Engineer: The target is a mycolyltransferase from Mycobacteriales, or possibly one domain of it: MAFEVTGAIGDHYNEAGGASSPLGEPTSAEQDAPNGGKFQEFTGGVIYFKLPTGAKTVYGAIRLAWEAEGGAGGRLGYPTTDEQDIDGGKISQFENGSISYSIADDAVTVNA

The starting nanobody is: EVQLVESGGGVVQPGGSLRLSCAASGFPFKIILMYWYRQAAGIERELIAAIDSQGIKAYVDSVKGRFTISRDNSENTMYLQMNSLRAEDTGLYYCATTEHIPPEGIEIYWGQGTLVTVSS

The two are predicted to dock like this:
């Protein structure tokens, strides 16, 4: 089944490289998310959208930790940045905290 | 009926190894994310490892380099290989999975747990 990727999520997806990006192909339609947001699932991650921050991608080890915290409806809330490089790893910011990933340690740290 | 069934727990000496299994069945949704948690006496459950359906893995610092998570998607079965076990690894080990329930968010489903005791 093919899913369309449209709207603000679609703009973000295409800017990241669409199916050629780490996200890959969509695996769901756009769906409602807690507190008035939207999301769409992909083979390699998810895009969540809520105003005013807009569409942001969560994937990899950070996604795993974020969803273990309850995702957009959990204590950290919606992503406010895409995944960003830091020295030795990656970080994503959320409404109420951040999650970092250490490449050397293959480990995640939740800072709420 | 949805079920997560852990197995493979037991008593082991420090430095030893155990392999835990978690078989998932009866879920009306495709299981994307699977997790191992553990709970020592008097402590809240803690996430220790996670894996998605594509094999992306995450570990917490306390188990890195000692534990390896894996899964068999065709059987919805997840494994935890635990090496170099220490007394502080003693606890009840839970398998978990999540379901997105629009618009409410993520619901977590838990197994009953399997006991791991590391003692000399």
């Amino acid at each position: 089944m093919a899913f369309e990727v449209t709207g603000a999520i679609g703009d973000h997806y295409n800017e990241a490289g669409g199916a050629s990006s780490p996200l890959g192909e969509p695996t769901s339609a756009e769906q409602d998310a807690p507190n008035g947001g939207k999301f769409q699932e992909f083979t390699g991650g998810v895009i969540y959208f809520k105003l005013p921050t807009g569409a942001k991608t969560v994937y990899g080890a950070i996604r795993l930790a974020w969803e273990a915290e309850g995702g957009a409806g959990g204590r950290l809330g919606y992503p406010t940045t895409d995944e960003q490089d830091i020295d030795g790893g990656k970080i994503s910011q959320f409404e109420n905290g951040s999650i970092s990933y250490s490449i050397a340690d293959d480990a995640v740290t939740v800072n709420a | 009926e949805v079920q997560l069934v852990e197995s493979g727990g037991g008593v082991v000496q420090p430095g030893g190894s155990l392999r835990l299994s978690c078989a998932a069945s009866g879920f009306p949704f495709k299981i994307i994310l699977m997790y191992w948690y553990r709970q020592a006496a008097g402590i809240e459950r803690e996430l220790i490892a996670a894996i998605d359906s594509q094999g992306i893995k995450a570990y917490v610092d306390s188990v890195k380099g000692r534990f390896t998570i894996s899964r068999d998607n065709s059987e919805n079965t997840m494994y935890l290989q635990m090496n170099s076990l220490r007394a502080e690894d003693t606890g009840l080990y839970y398998c978990a999975t999540t379901e997105h329930i629009p618009p409410e968010g993520i619901e977590i489903y838990w197994g009953q747990g399997t006991l791991v005791t590391v003692s000399s």

How does it sit on the target?

Analyst: Every structure and outcome here reflects a computed view of the interface rather than a laboratory measurement. Numbering runs sequentially along each chain, not by an antibody scheme.

The binder's Leu33, Tyr35, Leu47, Ala50 and Ala58 cover a target helix bearing Ala61, Leu64, Glu67 and Ala68. Binder Tyr59 pairs backbone to backbone with target Val108, and binder Lys64 forms a salt bridge with target Asp105. From CDR3, His100, Pro102 and Pro103 reach the target strands carrying Gln31, Asp32 and Phe39.

Engineer: What do Asp52→Ile and Ile56→Leu do in CDR2?

Analyst: The variant ranks worse, so the start remains the working design. Asp52 only grazes target Leu64, while Ile56 rests on target Gly60. The variant has no reliable placement, so its contacts cannot say which mutation is responsible.

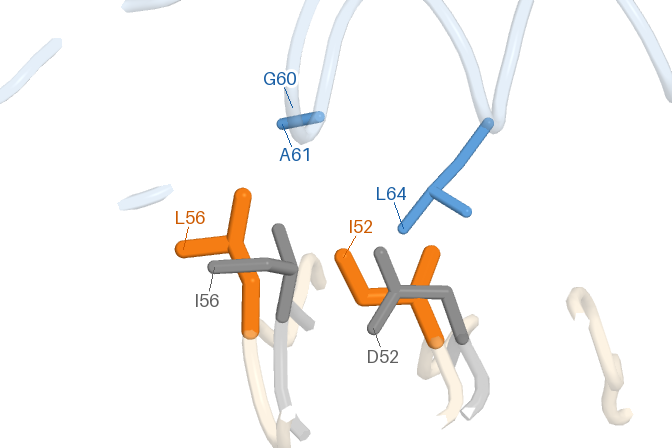
Asp52→Ile and Ile56→Leu near target Gly60, Ala61 and Leu64, with old side chains gray, new ones orange and target residues blue. Each close-up shows one of several predicted models, with close polar atoms joined by dashes; some don't hold up in repeat predictions, and the text doesn't count them.

Engineer: And Ile108→Phe in CDR3?

Analyst: Predicted affinity rises sharply. Isoleucine hardly reaches target Ala68, whereas phenylalanine packs against it, although binder Ile106 leaves target Gly70. The larger ring plausibly fills space beside the small alanine. Phe108 joins the working design.

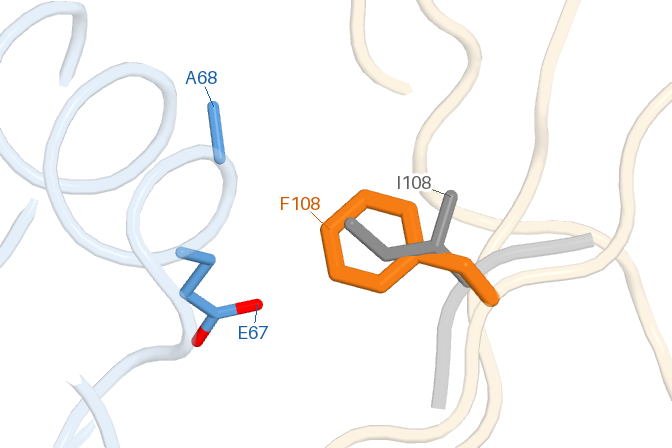
Ile108→Phe beside target Glu67 and Ala68.

Engineer: How does Lys57→Phe in CDR2 fare?

Analyst: Predicted binding is much weaker. The lysine skims target Ala61, Leu64 and Asp106. The ring settles on Asp106, but binder Ala58 loses target Leu64, and binder His100 loses a hydrogen bond to target Glu41. Accommodating the ring may shift the wider interface.

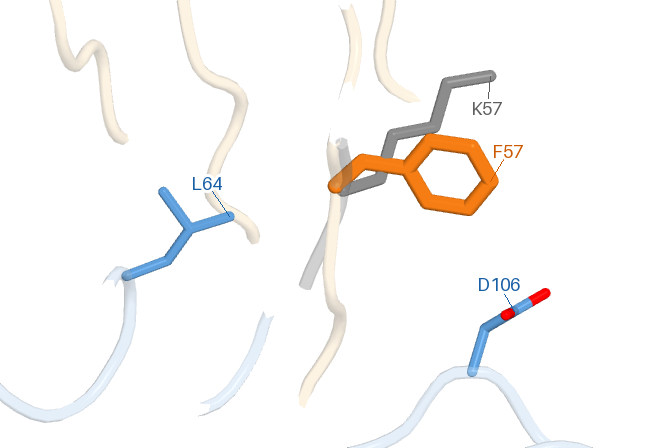
Lys57→Phe with target Leu64 and Asp106.

Engineer: What about Asp52→Val with Ala58→Met, both in CDR2?

Analyst: This variant ranks far worse and has no dependable pose. In the working design, Asp52 is marginal, but Ala58 nestles among target Ala61, Leu64 and Val108. Methionine may be too long for that space, though the valine could also contribute.

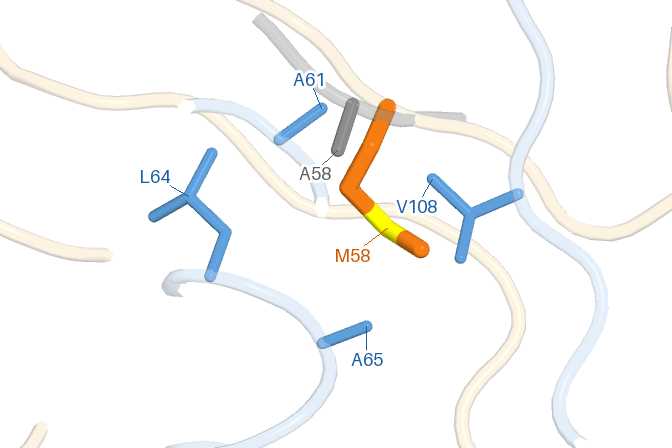
Ala58→Met among target Ala61, Leu64, Ala65 and Val108.

Engineer: Suppose we pair Tyr59→Asn in CDR2 with Phe108→Tyr in CDR3.

Analyst: Predicted affinity falls steeply. Asn59 keeps the backbone bond to target Val108 but gives up the packing on Asp106. Tyr108 trades packing on target Ala68 for hydrogen bonds to the backbone of Glu67, Ala68 and Gly70. Binder Tyr35, Gln54 and His100 also lose contacts. The new polar bonds apparently fail to cover these losses.

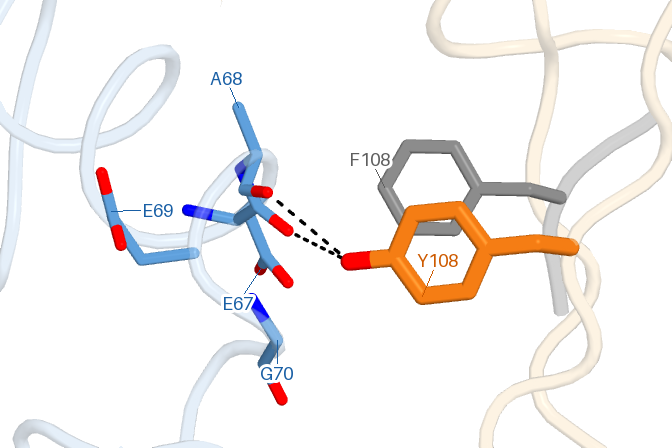
Phe108→Tyr beside target Glu67, Ala68, Glu69 and Gly70.

Engineer: What happens with Tyr35→Arg in CDR1 and Tyr59→Ile in CDR2?

Analyst: They are predicted to impair binding severely. Tyr35 normally bonds to the backbone of target Leu64 and lies against Ala68, while Tyr59 holds the target's Asp106 and Val108. No trustworthy pose emerges afterward. Burying a charge against the nonpolar helix face could be costly, but neither mutation is isolated.

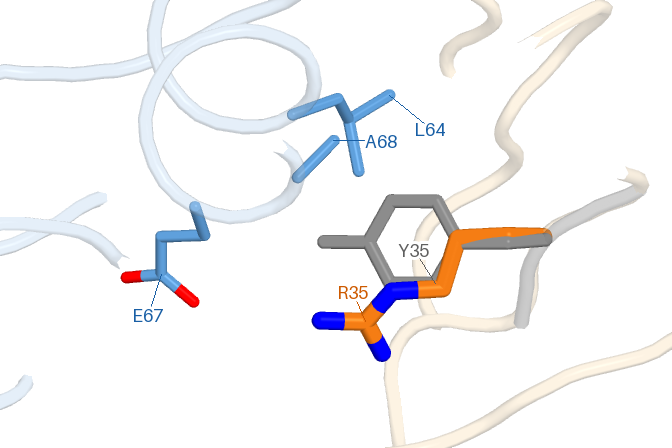
Tyr35→Arg, laid onto the earlier design's pose, with target Leu64, Glu67 and Ala68.

Engineer: And Lys30→Ser with Ile32→His in CDR1?

Analyst: Predicted binding is much stronger, and both enter the working design. Neither position touches the target steadily, before or after. Elsewhere, binder Leu33 gains packing on target Arg63, and binder Tyr35 and Asp52 on target Leu64, while binder Gln54 leaves target Thr43. The effect seems indirect, perhaps through the shape of CDR1, and the credit belongs to the pair.

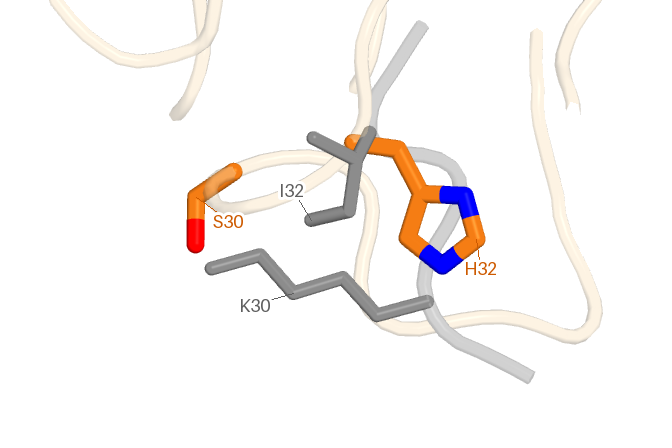
Lys30→Ser and Ile32→His, with no target residue close enough to draw.

Engineer: How about Pro102→Leu and Pro103→Tyr in CDR3?

Analyst: Predicted affinity decreases greatly. Position 102 abandons target Gln31 and Phe39 for Asp32, where Tyr103 keeps the proline's packing and adds a hydrogen bond. Farther away, binder Tyr59 loses its hold on target Asp106 and Val108. Prolines restrict the backbone, so these may keep the loop in a shape that suits the whole interface.

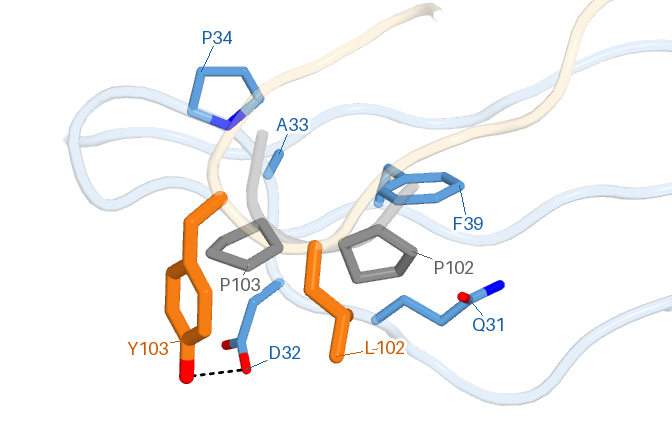
Pro102→Leu and Pro103→Tyr with target Gln31, Asp32, Ala33, Pro34 and Phe39.

Engineer: What does Leu33→Tyr do in CDR1?

Analyst: It ranks about the same, and leucine stays. Either side chain lies against target Arg63, Leu64 and Glu67. Tyrosine adds a hydrogen bond to Arg63, but binder His100 loses its bonds to target Glu41 and Tyr48, so gain and loss may cancel.

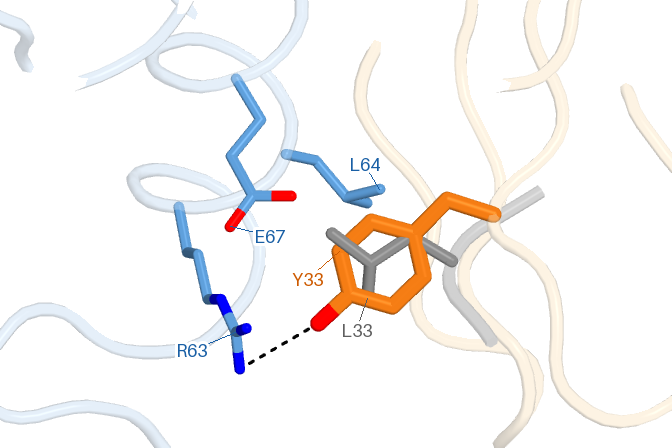
Leu33→Tyr beside target Arg63, Leu64 and Glu67.

Engineer: Consider His100→Tyr with Ile106→Asn in CDR3.

Analyst: That variant ranks far worse. Tyr100 still meets target Phe39, but bonds to the Asp32 backbone instead of Glu41 and Tyr48. Asn106 replaces packing on target Glu67 and Gly70 with a hydrogen bond to Glu67. Binder Leu33, Tyr35 and Tyr59 shed contacts, and binder Asp61 approaches the similarly negative target Asp105. Lost packing and charge repulsion may both matter.

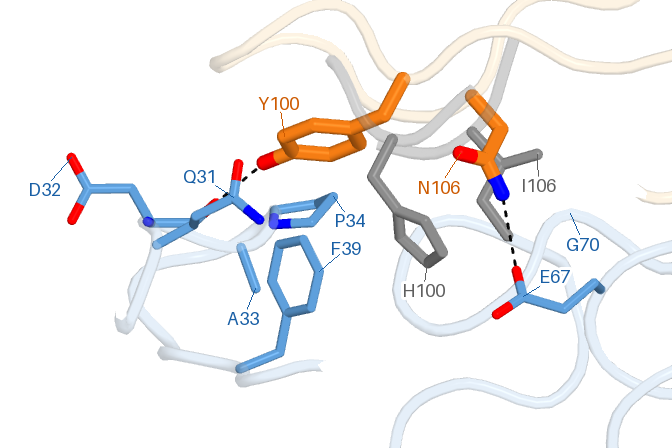
His100→Tyr and Ile106→Asn with target residues including Asp32, Phe39, Glu67 and Gly70.

Engineer: What about Phe108→Pro in CDR3?

Analyst: Predicted binding weakens drastically. The ring that covers target Ala68 is gone, and the binder can no longer be placed with confidence. Proline also removes a backbone hydrogen-bond donor and might distort the end of the loop.

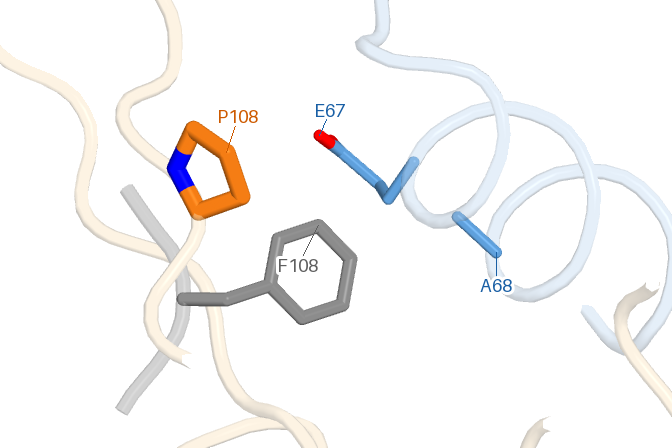
Phe108→Pro near target Glu67 and Ala68.

Engineer: And Tyr59→Phe in CDR2 with Ile106→Glu in CDR3?

Analyst: Predicted affinity falls a long way. Phe59 loses the backbone pairing with target Asp106 and Val108 and merely brushes that strand. Glu106 retains target Gly70 but puts a negative charge beside Glu67, where isoleucine packs. Binder Gln54 and Lys64 gain contacts while Ala58 and His100 lose some. Repulsion and a loosened strand are both plausible causes.

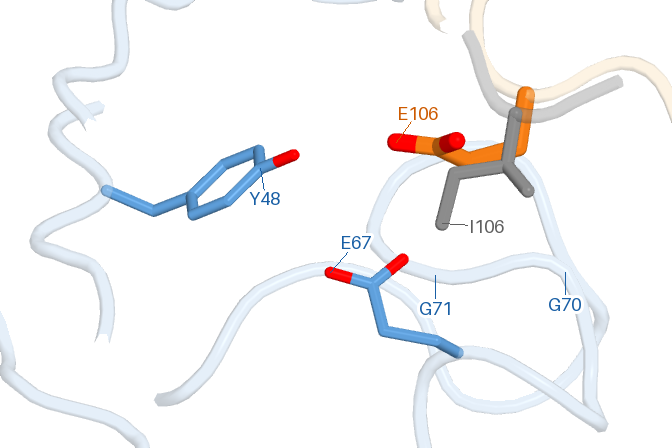
Ile106→Glu with target Tyr48, Glu67, Gly70 and Gly71.

Engineer: How do Pro102→His and Glu104→Leu in CDR3 compare?

Analyst: They rank far worse than the working design. His102 gives up target Gln31 and Phe39 and scarcely reaches Asp32, while position 104 only skims target Pro34 either way. Binder Pro103 comes off target Asp32, and binder Tyr59 loses its bond to target Asp106. The contacts point toward the proline's removal, without isolating it.

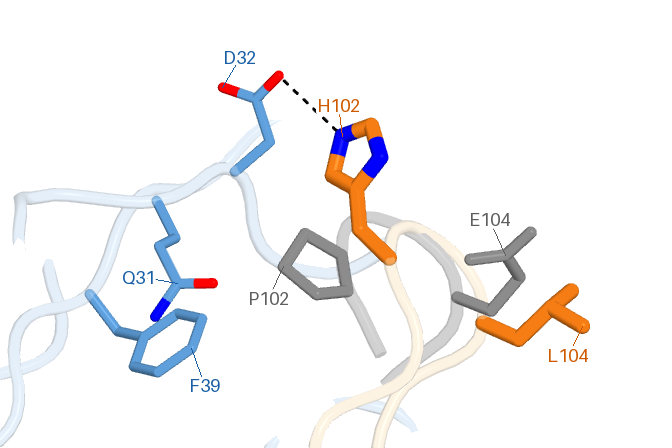
Pro102→His and Glu104→Leu with target Gln31, Asp32 and Phe39.

Engineer: What comes of Gln54→Leu in CDR2 with Pro103→Gly in CDR3?

Analyst: Predicted affinity decreases. Leu54 packs against target Thr43 and Gly44, which glutamine only grazes, and Gly103 swaps packing on target Asp32 for a backbone bond. Binder Ile31 gains target Thr27, but binder Tyr35 loses packing on target Leu64 and binder Tyr59 lets go of target Asp106. Glycine may leave CDR3 too flexible.

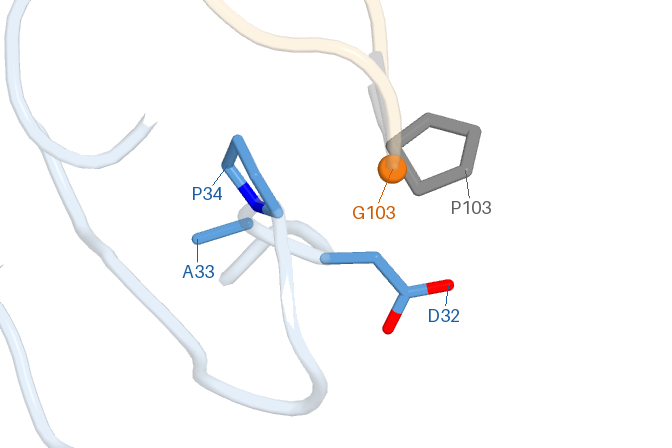
Pro103→Gly beside target Asp32, Ala33 and Pro34.

Engineer: And Tyr59→Trp alone, in CDR2?

Analyst: It is predicted to impair binding. Tryptophan makes only glancing contact with target Asp106, and the backbone bonds to Asp106 and Val108 disappear. Neighboring binder Ala58 loses target Ala61, Leu64 and Val108, although binder Lys64 and Thr98 gain hydrogen bonds. The bulkier ring probably disturbs how this stretch lies along the target strand.

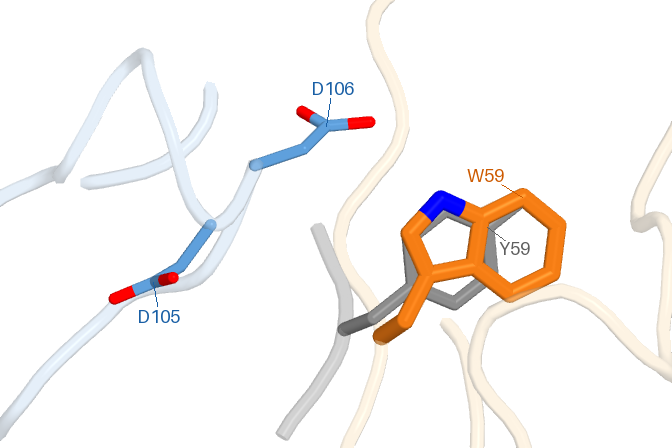
Tyr59→Trp near target Asp105 and Asp106.

Engineer: What about Ile56→Tyr with Tyr59→Lys in CDR2?

Analyst: Predicted binding is far weaker. Tyr56 keeps target Gly60 but loses Ala61. Lys59 keeps the backbone bond to target Val108 but moves from Asp106 to Ala107. Binder Tyr35 and Ile106 also lose packing, on target Leu64 and Gly70 respectively. The fit seems poorer along both helix and strand, and either mutation could be responsible.

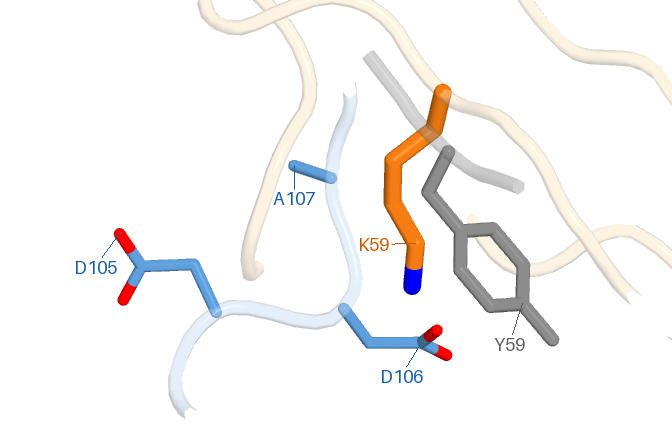
Tyr59→Lys with target Asp105, Asp106 and Ala107.

Engineer: How does Tyr35→Ile in CDR1 fare with Gln54→Leu in CDR2?

Analyst: Predicted affinity increases, and the working design takes both. Ile35 keeps target Ala68 but gives up tyrosine's hydrogen bond and packing at Leu64. Leu54, like glutamine, hardly touches target Thr43. Binder Leu47 gains target Ala65 and binder Ile56 gains target Leu64, while binder Leu33 and Ala58 lose some packing and Asp61 nears target Asp105. A smaller residue at 35 may let the helix settle differently, but these mixed changes do not clearly explain the gain.

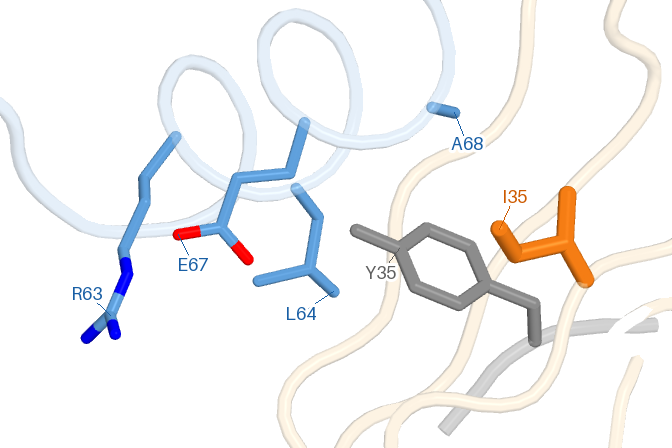
Tyr35→Ile beside target Arg63, Leu64, Glu67 and Ala68.

Engineer: Which design ranks best overall?

Analyst: The one carrying Lys30→Ser, Ile32→His, Tyr35→Ile, Gln54→Leu and Ile108→Phe. It ranks far better than the start, and its interface is predicted with confidence. Its sequence is: EVQLVESGGGVVQPGGSLRLSCAASGFPFSIHLMIWYRQAAGIERELIAAIDSLGIKAYVDSVKGRFTISRDNSENTMYLQMNSLRAEDTGLYYCATTEHIPPEGIEFYWGQGTLVTVSS

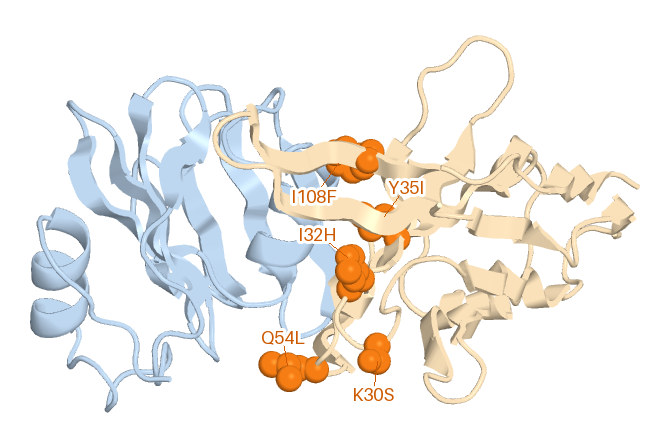
The whole final complex, with the target pale blue, the binder pale orange and side chains that differ from the start as orange spheres.

Engineer: So what does this target want from a binder?

Analyst: The predictions favor mostly nonpolar cover for the target helix around Leu64 and Ala68, supplied by binder Leu33, Ile35, Leu47, Ala50, Ile56, Ala58 and Phe108. Phenylalanine at 108 is the clearest single gain, and position 33 also accepts tyrosine. Binder Ser30 and His32 are favored as a pair without steady contact, and Ile35 is favored in company with Leu54.

Beside the helix, they favor binder Tyr59 paired with the strand at target Val108, with binder Lys64 facing target Asp105. Every variant replacing that tyrosine ranks worse, though only tryptophan appears alone. In CDR3, they favor keeping His100 on target Phe39, the rigid prolines at 102 and 103, and nonpolar Ile106.

They disfavor phenylalanine at binder position 57 and proline at 108. Less certainly, because the mutations come in pairs, they disfavor bulk at 58, arginine at 35 and an acid at 106. An added hydrogen bond is no assurance of stronger predicted binding when existing packing or backbone pairing is lost with it.